# Reading a small helical binder against SdhE, residue by residue

The target is the FAD assembly factor SdhE from Acidisoma, possibly one domain of it: MSDSVPDLDQRRRRLLFRATHRGTHELDLLIGGFVSSRLHAFTTDELTEIERLLELPEPDLAEWLTRRQAVPPALDHPLLQAMIAAGGK

The starting binder is a 65-residue minibinder: MAALSSSALGRRTARWIRDYRRYIGSNSDEEFDEGIDDIARWLPRARRFIRRHRRAFRRFWRSLP

The two are predicted to dock like this:
Amino acid sequence: MSDSVPDLDQRRRRLLFRATHRGTHELDLLIGGFVSSRLHAFTTDELTEIERLLELPEPDLAEWLTRRQAVPPALDHPLLQAMIAAGGK
Amino acid sequence: MAALSSSALGRRTARWIRDYRRYIGSNSDEEFDEGIDDIARWLPRARRFIRRHRRAFRRFWRSLP
């Protein structure tokens, strides 16, 4: 299996791995659940944005996803807001 | 392999490599290189340990079913 365009199946599989291996059970469930539920539907641009979001510091992600802190305007991205909303906390 | 299992950092890295192999579904050395570099980026405290034991982790990767 060889493509000149990025293999979206392998890229998506790698993204799922990163989303589910965050280091705490809570973040594994919140981030992994959001990514796994939408993985098949992410566009290439959305995959890029999720990859960037997953690089943010774990303590910051934890505060935002549990709604203990508002997302700073400079980092306010529609996918991050969607992830927070999906967590329902 | 004994050195990798003797520390919490080694055990966590090996577990993540096993999961990565299962998720990716490829046994290629190129996929190992990408995966181990991702893990090192994700676990920055493990970066030196991973670099030091890279050959052992590659051998572990190749030994997975």

SdhE proteins help attach the FAD cofactor to succinate dehydrogenase. The site used here is mostly helical, with Gln10, Arg13, Arg14, Leu16, Phe17, Arg18, Thr20, Glu55 and Glu58 in helices, and His21, Arg22 and Gly23 in a loop. It offers a greasy patch around Leu16 and Phe17, several positively charged arginines, and two acidic residues at one edge.

The binder meets this site with its helices 2 and 3. At the start, Trp16, Asp19, Tyr20 and Tyr23 on helix 2 and Ile39 on helix 3 all touch the target's Phe17. Glu34 and Asp38 form salt bridges with the target's Arg14, and Arg41 forms one with its Glu55. Trp42 lies against the target's Arg22 and Leu54.

Both the structures and the outcomes below come from a prediction model, not from measurements, and real binding may differ. Each variant is built on the current lead, and a variant that is predicted to do better takes its place.

1. What happens if Leu43, in the loop just after helix 3, becomes a charged residue through Leu43Lys? Predicted binding is essentially unchanged, and the starting design remains the current lead. Leu43 has no lasting contact with the target, and the new lysine only grazes the target's His21, Arg22 and Gly23. A side chain that contributes so little can probably be exchanged at little cost.

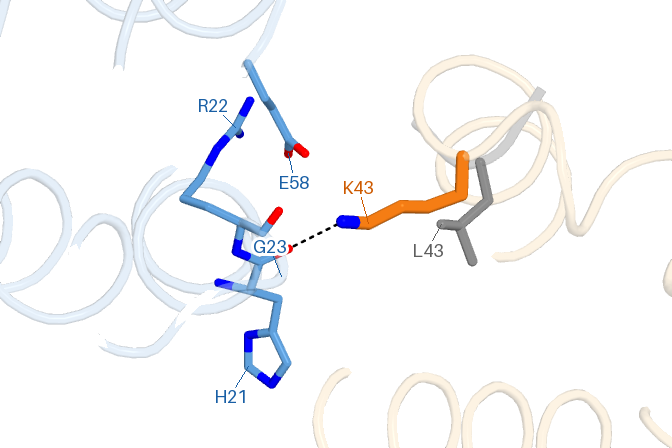
Leu43Lys in close-up, with the old side chain in gray, the new one in orange and the target's His21, Arg22, Gly23 and Glu58 in blue. Throughout, dashed lines are the polar contacts of just the one model drawn; only those that persist from model to model count as bonds in the text.

2. Can Tyr20, in helix 2, be replaced by an acid, as in Tyr20Glu? This mutation is predicted to be highly damaging, so the lead stays as it was. Tyr20 rests against the target's Phe17. With glutamate there, the model no longer settles on a reliable placement of the binder, so no new contacts can be read. A likely reason is that a charged side chain is a poor partner for the greasy ring of Phe17.

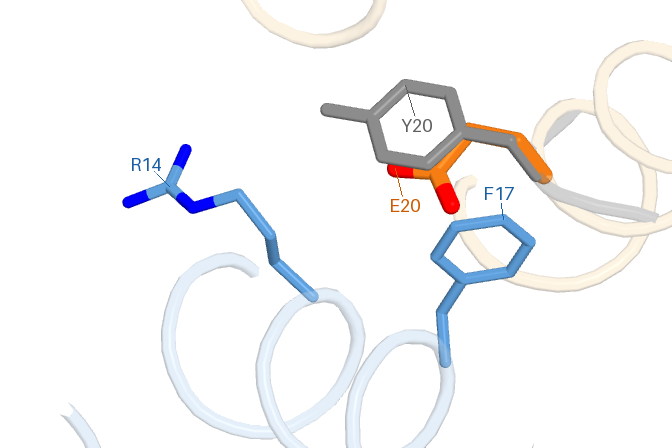
Tyr20Glu laid onto the earlier design's pose, with the target's Arg14 and Phe17.

3. What do four mutations do together: Tyr20Met+Ile24Leu in helix 2 and Arg41Lys+Trp42Tyr in helix 3? The combination is favored by the calculation, and all four mutations pass into the new current lead. Met20 keeps the contact with the target's Phe17, and Leu24 keeps its predecessor's contacts with Gln10, Arg13 and Arg14. Lys41 loses the salt bridge to Glu55, leaving only light contact there. Tyr42 still lies against Arg22, but adds hydrogen bonds to Arg22 and to the backbone of Leu54, along with contact to Glu58. Tyr23 loses a backbone hydrogen bond to Arg13. The new polar contacts of Tyr42 may help, but the gain cannot be assigned to any one mutation.

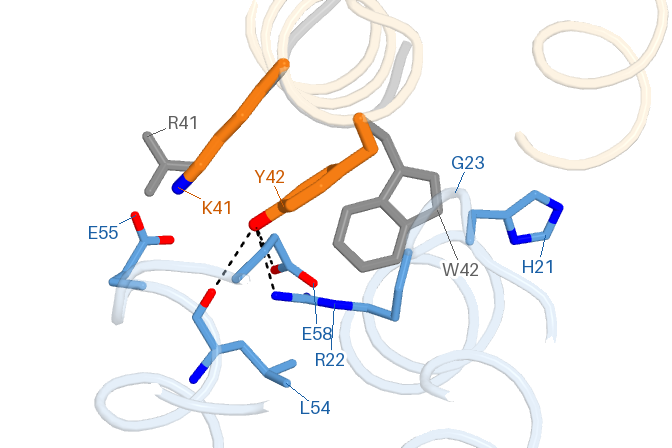
Trp42Tyr and Arg41Lys, with the old binder laid onto the new pose and the target's His21, Arg22, Gly23, Leu54, Glu55 and Glu58.

4. Does position 42 need an aromatic ring at all, or will Tyr42Gln serve? Predicted binding is improved, and the glutamine variant becomes the current lead. Tyr42 had bonded to Arg22 and to the backbone of Leu54. Gln42 instead bonds to the backbone of Arg22 and to the side chain of Glu58, while still lying against Arg22. Elsewhere, the backbone hydrogen bond from Tyr23 to the target's Arg13 returns. Glutamine is polar without being bulky, which probably suits this mixed, charged edge of the site.

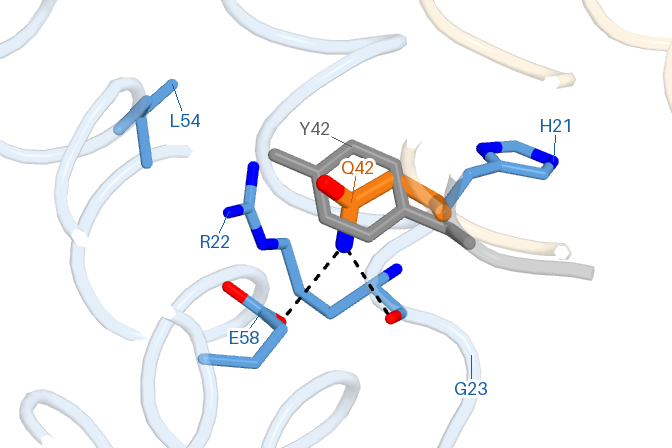
Tyr42Gln, with the target's His21, Arg22, Gly23, Leu54 and Glu58.

5. How much does the side chain at position 20 matter, if Met20Gly removes it almost entirely? The calculation disfavors this mutation strongly, and the lead keeps its methionine. Met20 covers the target's Phe17, whereas glycine has no side chain to do so, and the predicted complex loses its reliable placement. The lost greasy contact is a plausible cause. Glycine also tends to loosen helices, so the two effects cannot be separated here.

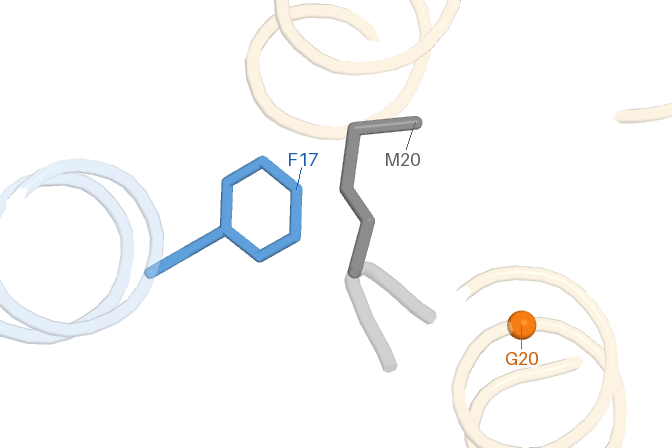
Met20Gly laid onto the earlier design's pose, with the target's Phe17.

6. Would a branched aliphatic side chain do the work of an aromatic one in helix 2, as in Tyr23Ile? Predicted binding is improved, and this variant becomes the current lead. Tyr23 touched the target's Leu16, Phe17 and His21. Ile23 stays against Leu16 and Phe17, gives up His21, and gains contact with Arg13. The backbone hydrogen bond to Arg13 is kept. A compact, greasy side chain may simply fit this patch better than a larger ring carrying a hydroxyl.

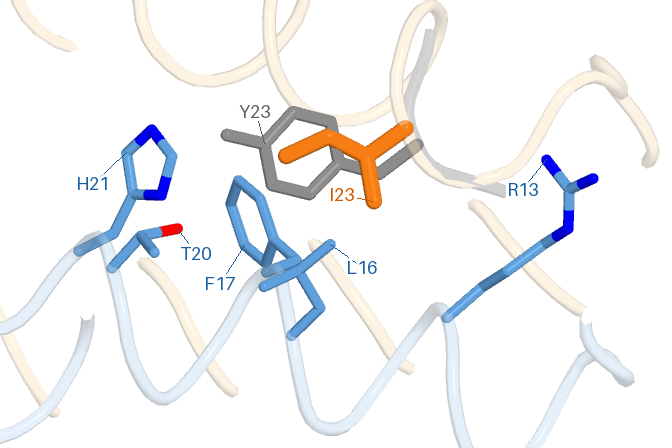
Tyr23Ile, with the target's Arg13, Leu16, Phe17, Thr20 and His21.

7. Is the charge on Asp19, in helix 2, important, or will its neutral look-alike do in Asp19Asn? The swap is predicted to be severely damaging, and the aspartate stays in the lead. Asp19 lies against the target's His21 and hydrogen-bonds to it. With asparagine, the model finds no dependable arrangement, so the fate of that bond is unknown. Because the two side chains are so alike in size, the lost negative charge is the likeliest culprit.

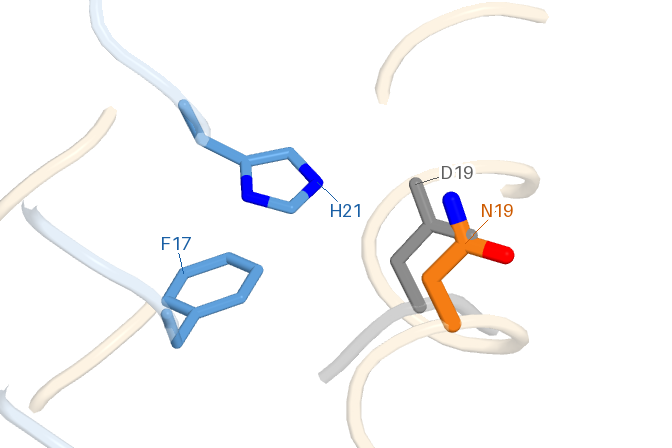
Asp19Asn laid onto the earlier design's pose, with the target's Phe17 and His21.

8. Could position 42 be greasy instead of polar, as in Gln42Leu? Predicted binding is reduced, and the lead keeps Gln42. The glutamine's hydrogen bonds to the backbone of Arg22 and to Glu58 vanish, and Leu42 makes only glancing contact with Arg18, His21, Arg22 and Glu58. Trp16 gains contact with the target's Phe17, but this does not rescue the variant. Leucine cannot hydrogen-bond through its side chain, which probably explains the loss.

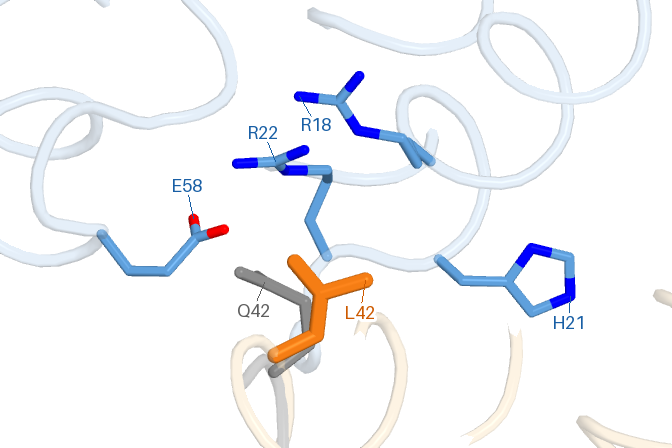
Gln42Leu, with the target's Arg18, His21, Arg22 and Glu58.

9. If a greasy residue works at position 23, does a greasy ring work too, as in Ile23Phe? It is disfavored by the calculation, so Ile23 remains in the lead. Phe23 still reaches Leu16 and Phe17, and it picks up His21, but contact with Arg13 and the backbone hydrogen bond to it are gone. Gln42 also loses its bond to the backbone of Arg22. The ring's extra bulk may shift the binder slightly, which would fit losses at both places.

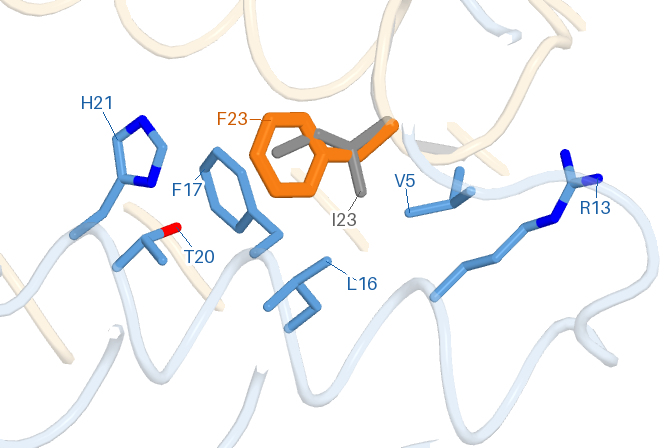
Ile23Phe, with the target's Val5, Arg13, Leu16, Phe17, Thr20 and His21.

10. What follows from Arg12His+Ile23Leu in helix 2 combined with Glu34Arg+Asp38Asn in helix 3? Predicted binding is sharply reduced, and none of the four is carried forward. In the lead, Arg12 bonds to the backbone of the target's Gly23, Ile23 sits against Arg13, Leu16 and Phe17, Glu34 pairs with Arg14, and Asp38 lies against Arg18. The variant has no trustworthy placement in which to compare them. Removing two acids near target arginines, and adding an arginine, plausibly creates repulsion, but the blame cannot be divided among the four.

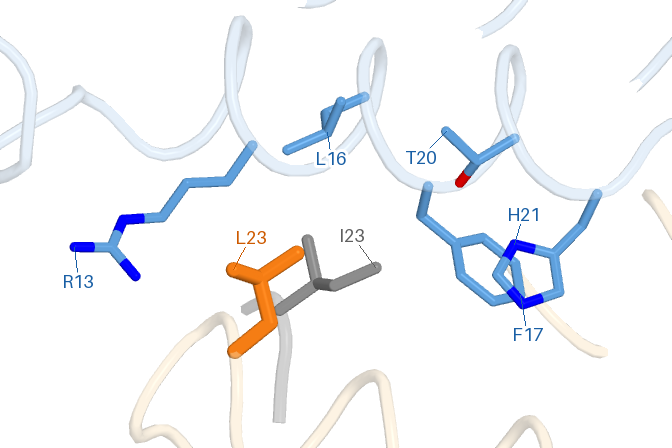
Ile23Leu laid onto the earlier design's pose, with the target's Arg13, Leu16, Phe17, Thr20 and His21.

11. Does the length of the acid at position 31, in helix 3, matter, as tested by Glu31Asp? The mutation is predicted to be tolerated, with no real change, and the lead keeps Glu31. Both side chains hydrogen-bond to the target's Gln10. Aspartate is shorter but carries the same charge, so an even result is unsurprising.

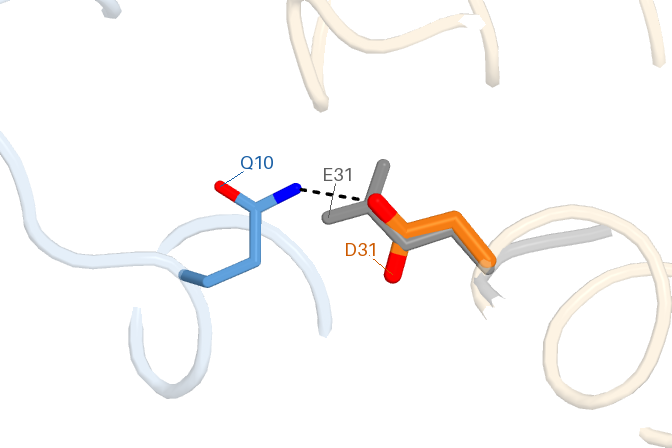
Glu31Asp, with the target's Gln10.

12. Does the lead depend on the salt bridge from Glu34, in helix 3, which Glu34Leu would remove? Predicted binding is about the same, and the lead is not replaced. Glu34 pairs with the target's Arg14, while Leu34 has only slight contact with it. The pairing apparently adds little on its own, perhaps because such surface charges are also well served by water.

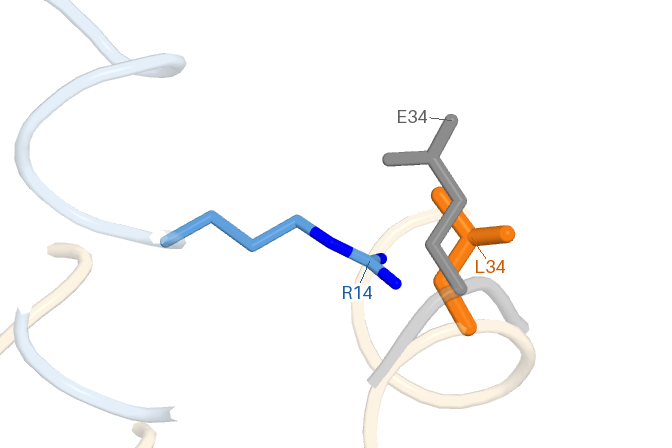
Glu34Leu, with the target's Arg14.

13. Can Leu24, near the end of helix 2, become smaller and more polar through Leu24Thr? The change is predicted to be tolerated, and the lead stands. Leu24 makes a backbone hydrogen bond to the target's Gln10 and lies against Arg13 and Arg14. Thr24 gives these up for a backbone bond to Arg13. Meanwhile, Glu31 gains a salt bridge with Arg14, and Ile23 loses its contact with Arg13. These gains and losses may roughly cancel.

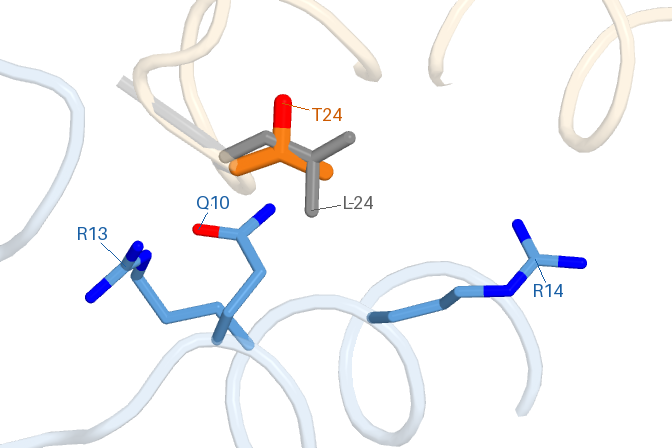
Leu24Thr, with the target's Gln10, Arg13 and Arg14.

14. What if the large ring of Trp16, in helix 2, gives way to a small acid in Trp16Asp? This is predicted to be profoundly damaging, and the tryptophan is retained. Trp16 covers the target's His21 and Gly23. With aspartate in its place, the model cannot position the binder with any assurance. The loss of a broad aromatic surface is the probable reason, since aspartate is far too small to replace it.

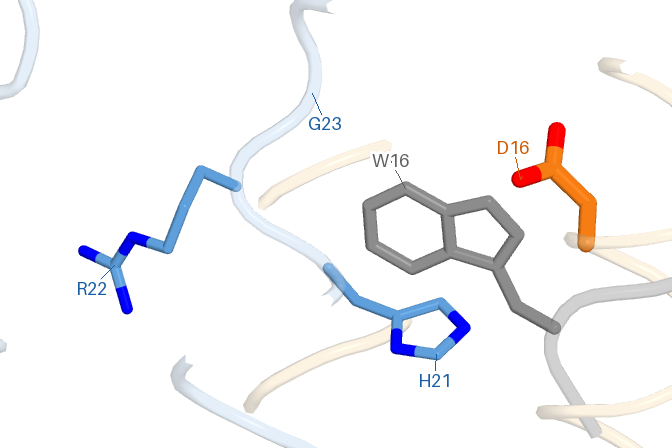
Trp16Asp laid onto the earlier design's pose, with the target's His21, Arg22 and Gly23.

15. Could an aromatic residue take over from the acid at position 34, as in Glu34Tyr? Predicted binding is again unchanged, and Glu34 stays in the lead. Tyr34 lies against the target's Arg14 instead of forming a salt bridge with it. Glu31 now supplies a salt bridge to Arg14 and touches Gln10, while Asp38 loses its contact with Arg18. Flat rings often sit well against arginine, which may help offset the lost charge pair.

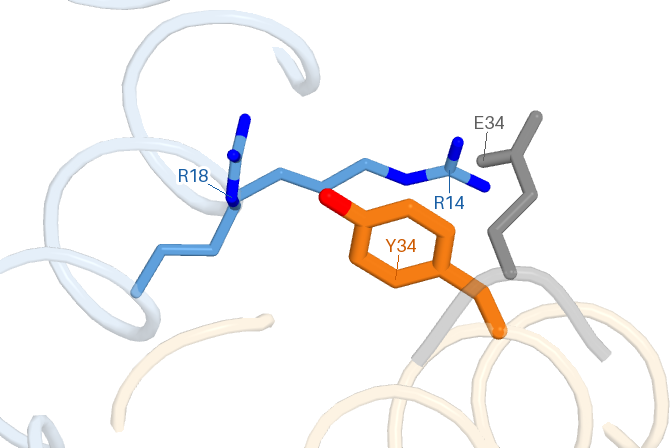
Glu34Tyr, with the target's Arg14 and Arg18.

16. How does the lead respond to Leu24Phe in helix 2 together with Glu31Asp+Lys41Asn+Gln42Met in helix 3? The set is disfavored by the calculation, and none of it is kept. Phe24 touches Gln10, Arg13 and Arg14, and its backbone bond moves from Gln10 to Arg13. Asp31 keeps its bond to Gln10. Asn41 loses the salt bridge that Lys41 makes with Glu55 in the lead, and Met42 swaps its predecessor's hydrogen bonds for contact with Phe17, Arg18 and His21. Arg12 loses its bond to the backbone of Gly23, and Trp16 its contact with that residue. Lost polar contacts at the edge may contribute, but the mutations are not separated.

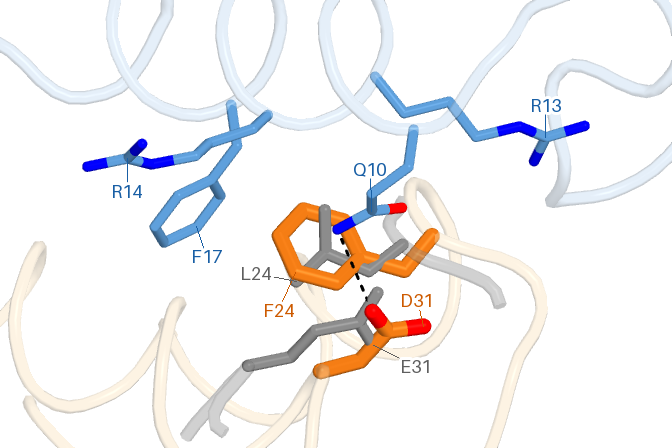
Leu24Phe and Glu31Asp, with the target's Gln10, Arg13, Arg14 and Phe17.

The best design overall is the Tyr23Ile variant, which also carries Tyr20Met, Ile24Leu, Arg41Lys and, at position 42, glutamine in place of the original tryptophan. Its predicted binding is far better than that of the starting design: MAALSSSALGRRTARWIRDMRRILGSNSDEEFDEGIDDIAKQLPRARRFIRRHRRAFRRFWRSLP

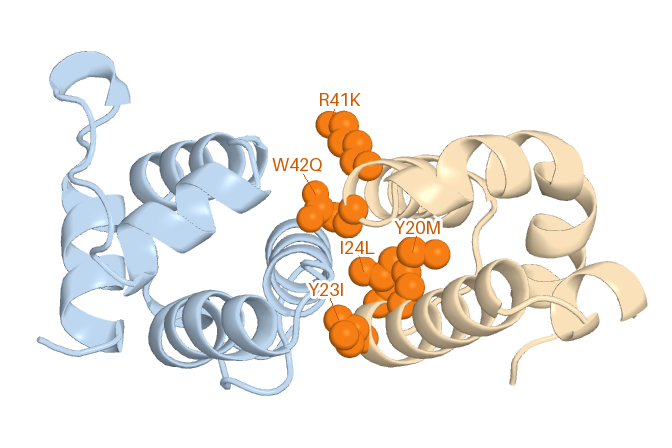
The whole final complex, with the target in pale blue, the binder in pale orange and the side chains that differ from the start as orange spheres.

What does this target want from a binder? The predictions favor a greasy core on helix 2. Position 20 needs a side chain with some bulk to cover the target's Phe17: tyrosine and methionine both serve, while glutamate and glycine are best avoided. Position 23 favors isoleucine over tyrosine or phenylalanine; leucine was tried only within a failing group, so it remains open. Position 16 favors tryptophan over aspartate, and other rings there are untested.

Around that core, specific polar groups matter. Position 19 favors aspartate beside the target's His21, and even asparagine is predicted to fail. Position 42 favors glutamine, which can bond to both Arg22 and Glu58. Leucine does worse there, and methionine appeared only in a group that also did worse. Lysine at position 41 can pair with Glu55, though its own contribution is not isolated.

Other positions leave more freedom. Position 34 accepts glutamate, leucine or tyrosine, position 31 accepts either acid, position 24 accepts leucine or threonine, and position 43 accepts leucine or lysine. Adding positive charge opposite the target's arginines looks risky, but that caution rests on a single combined variant.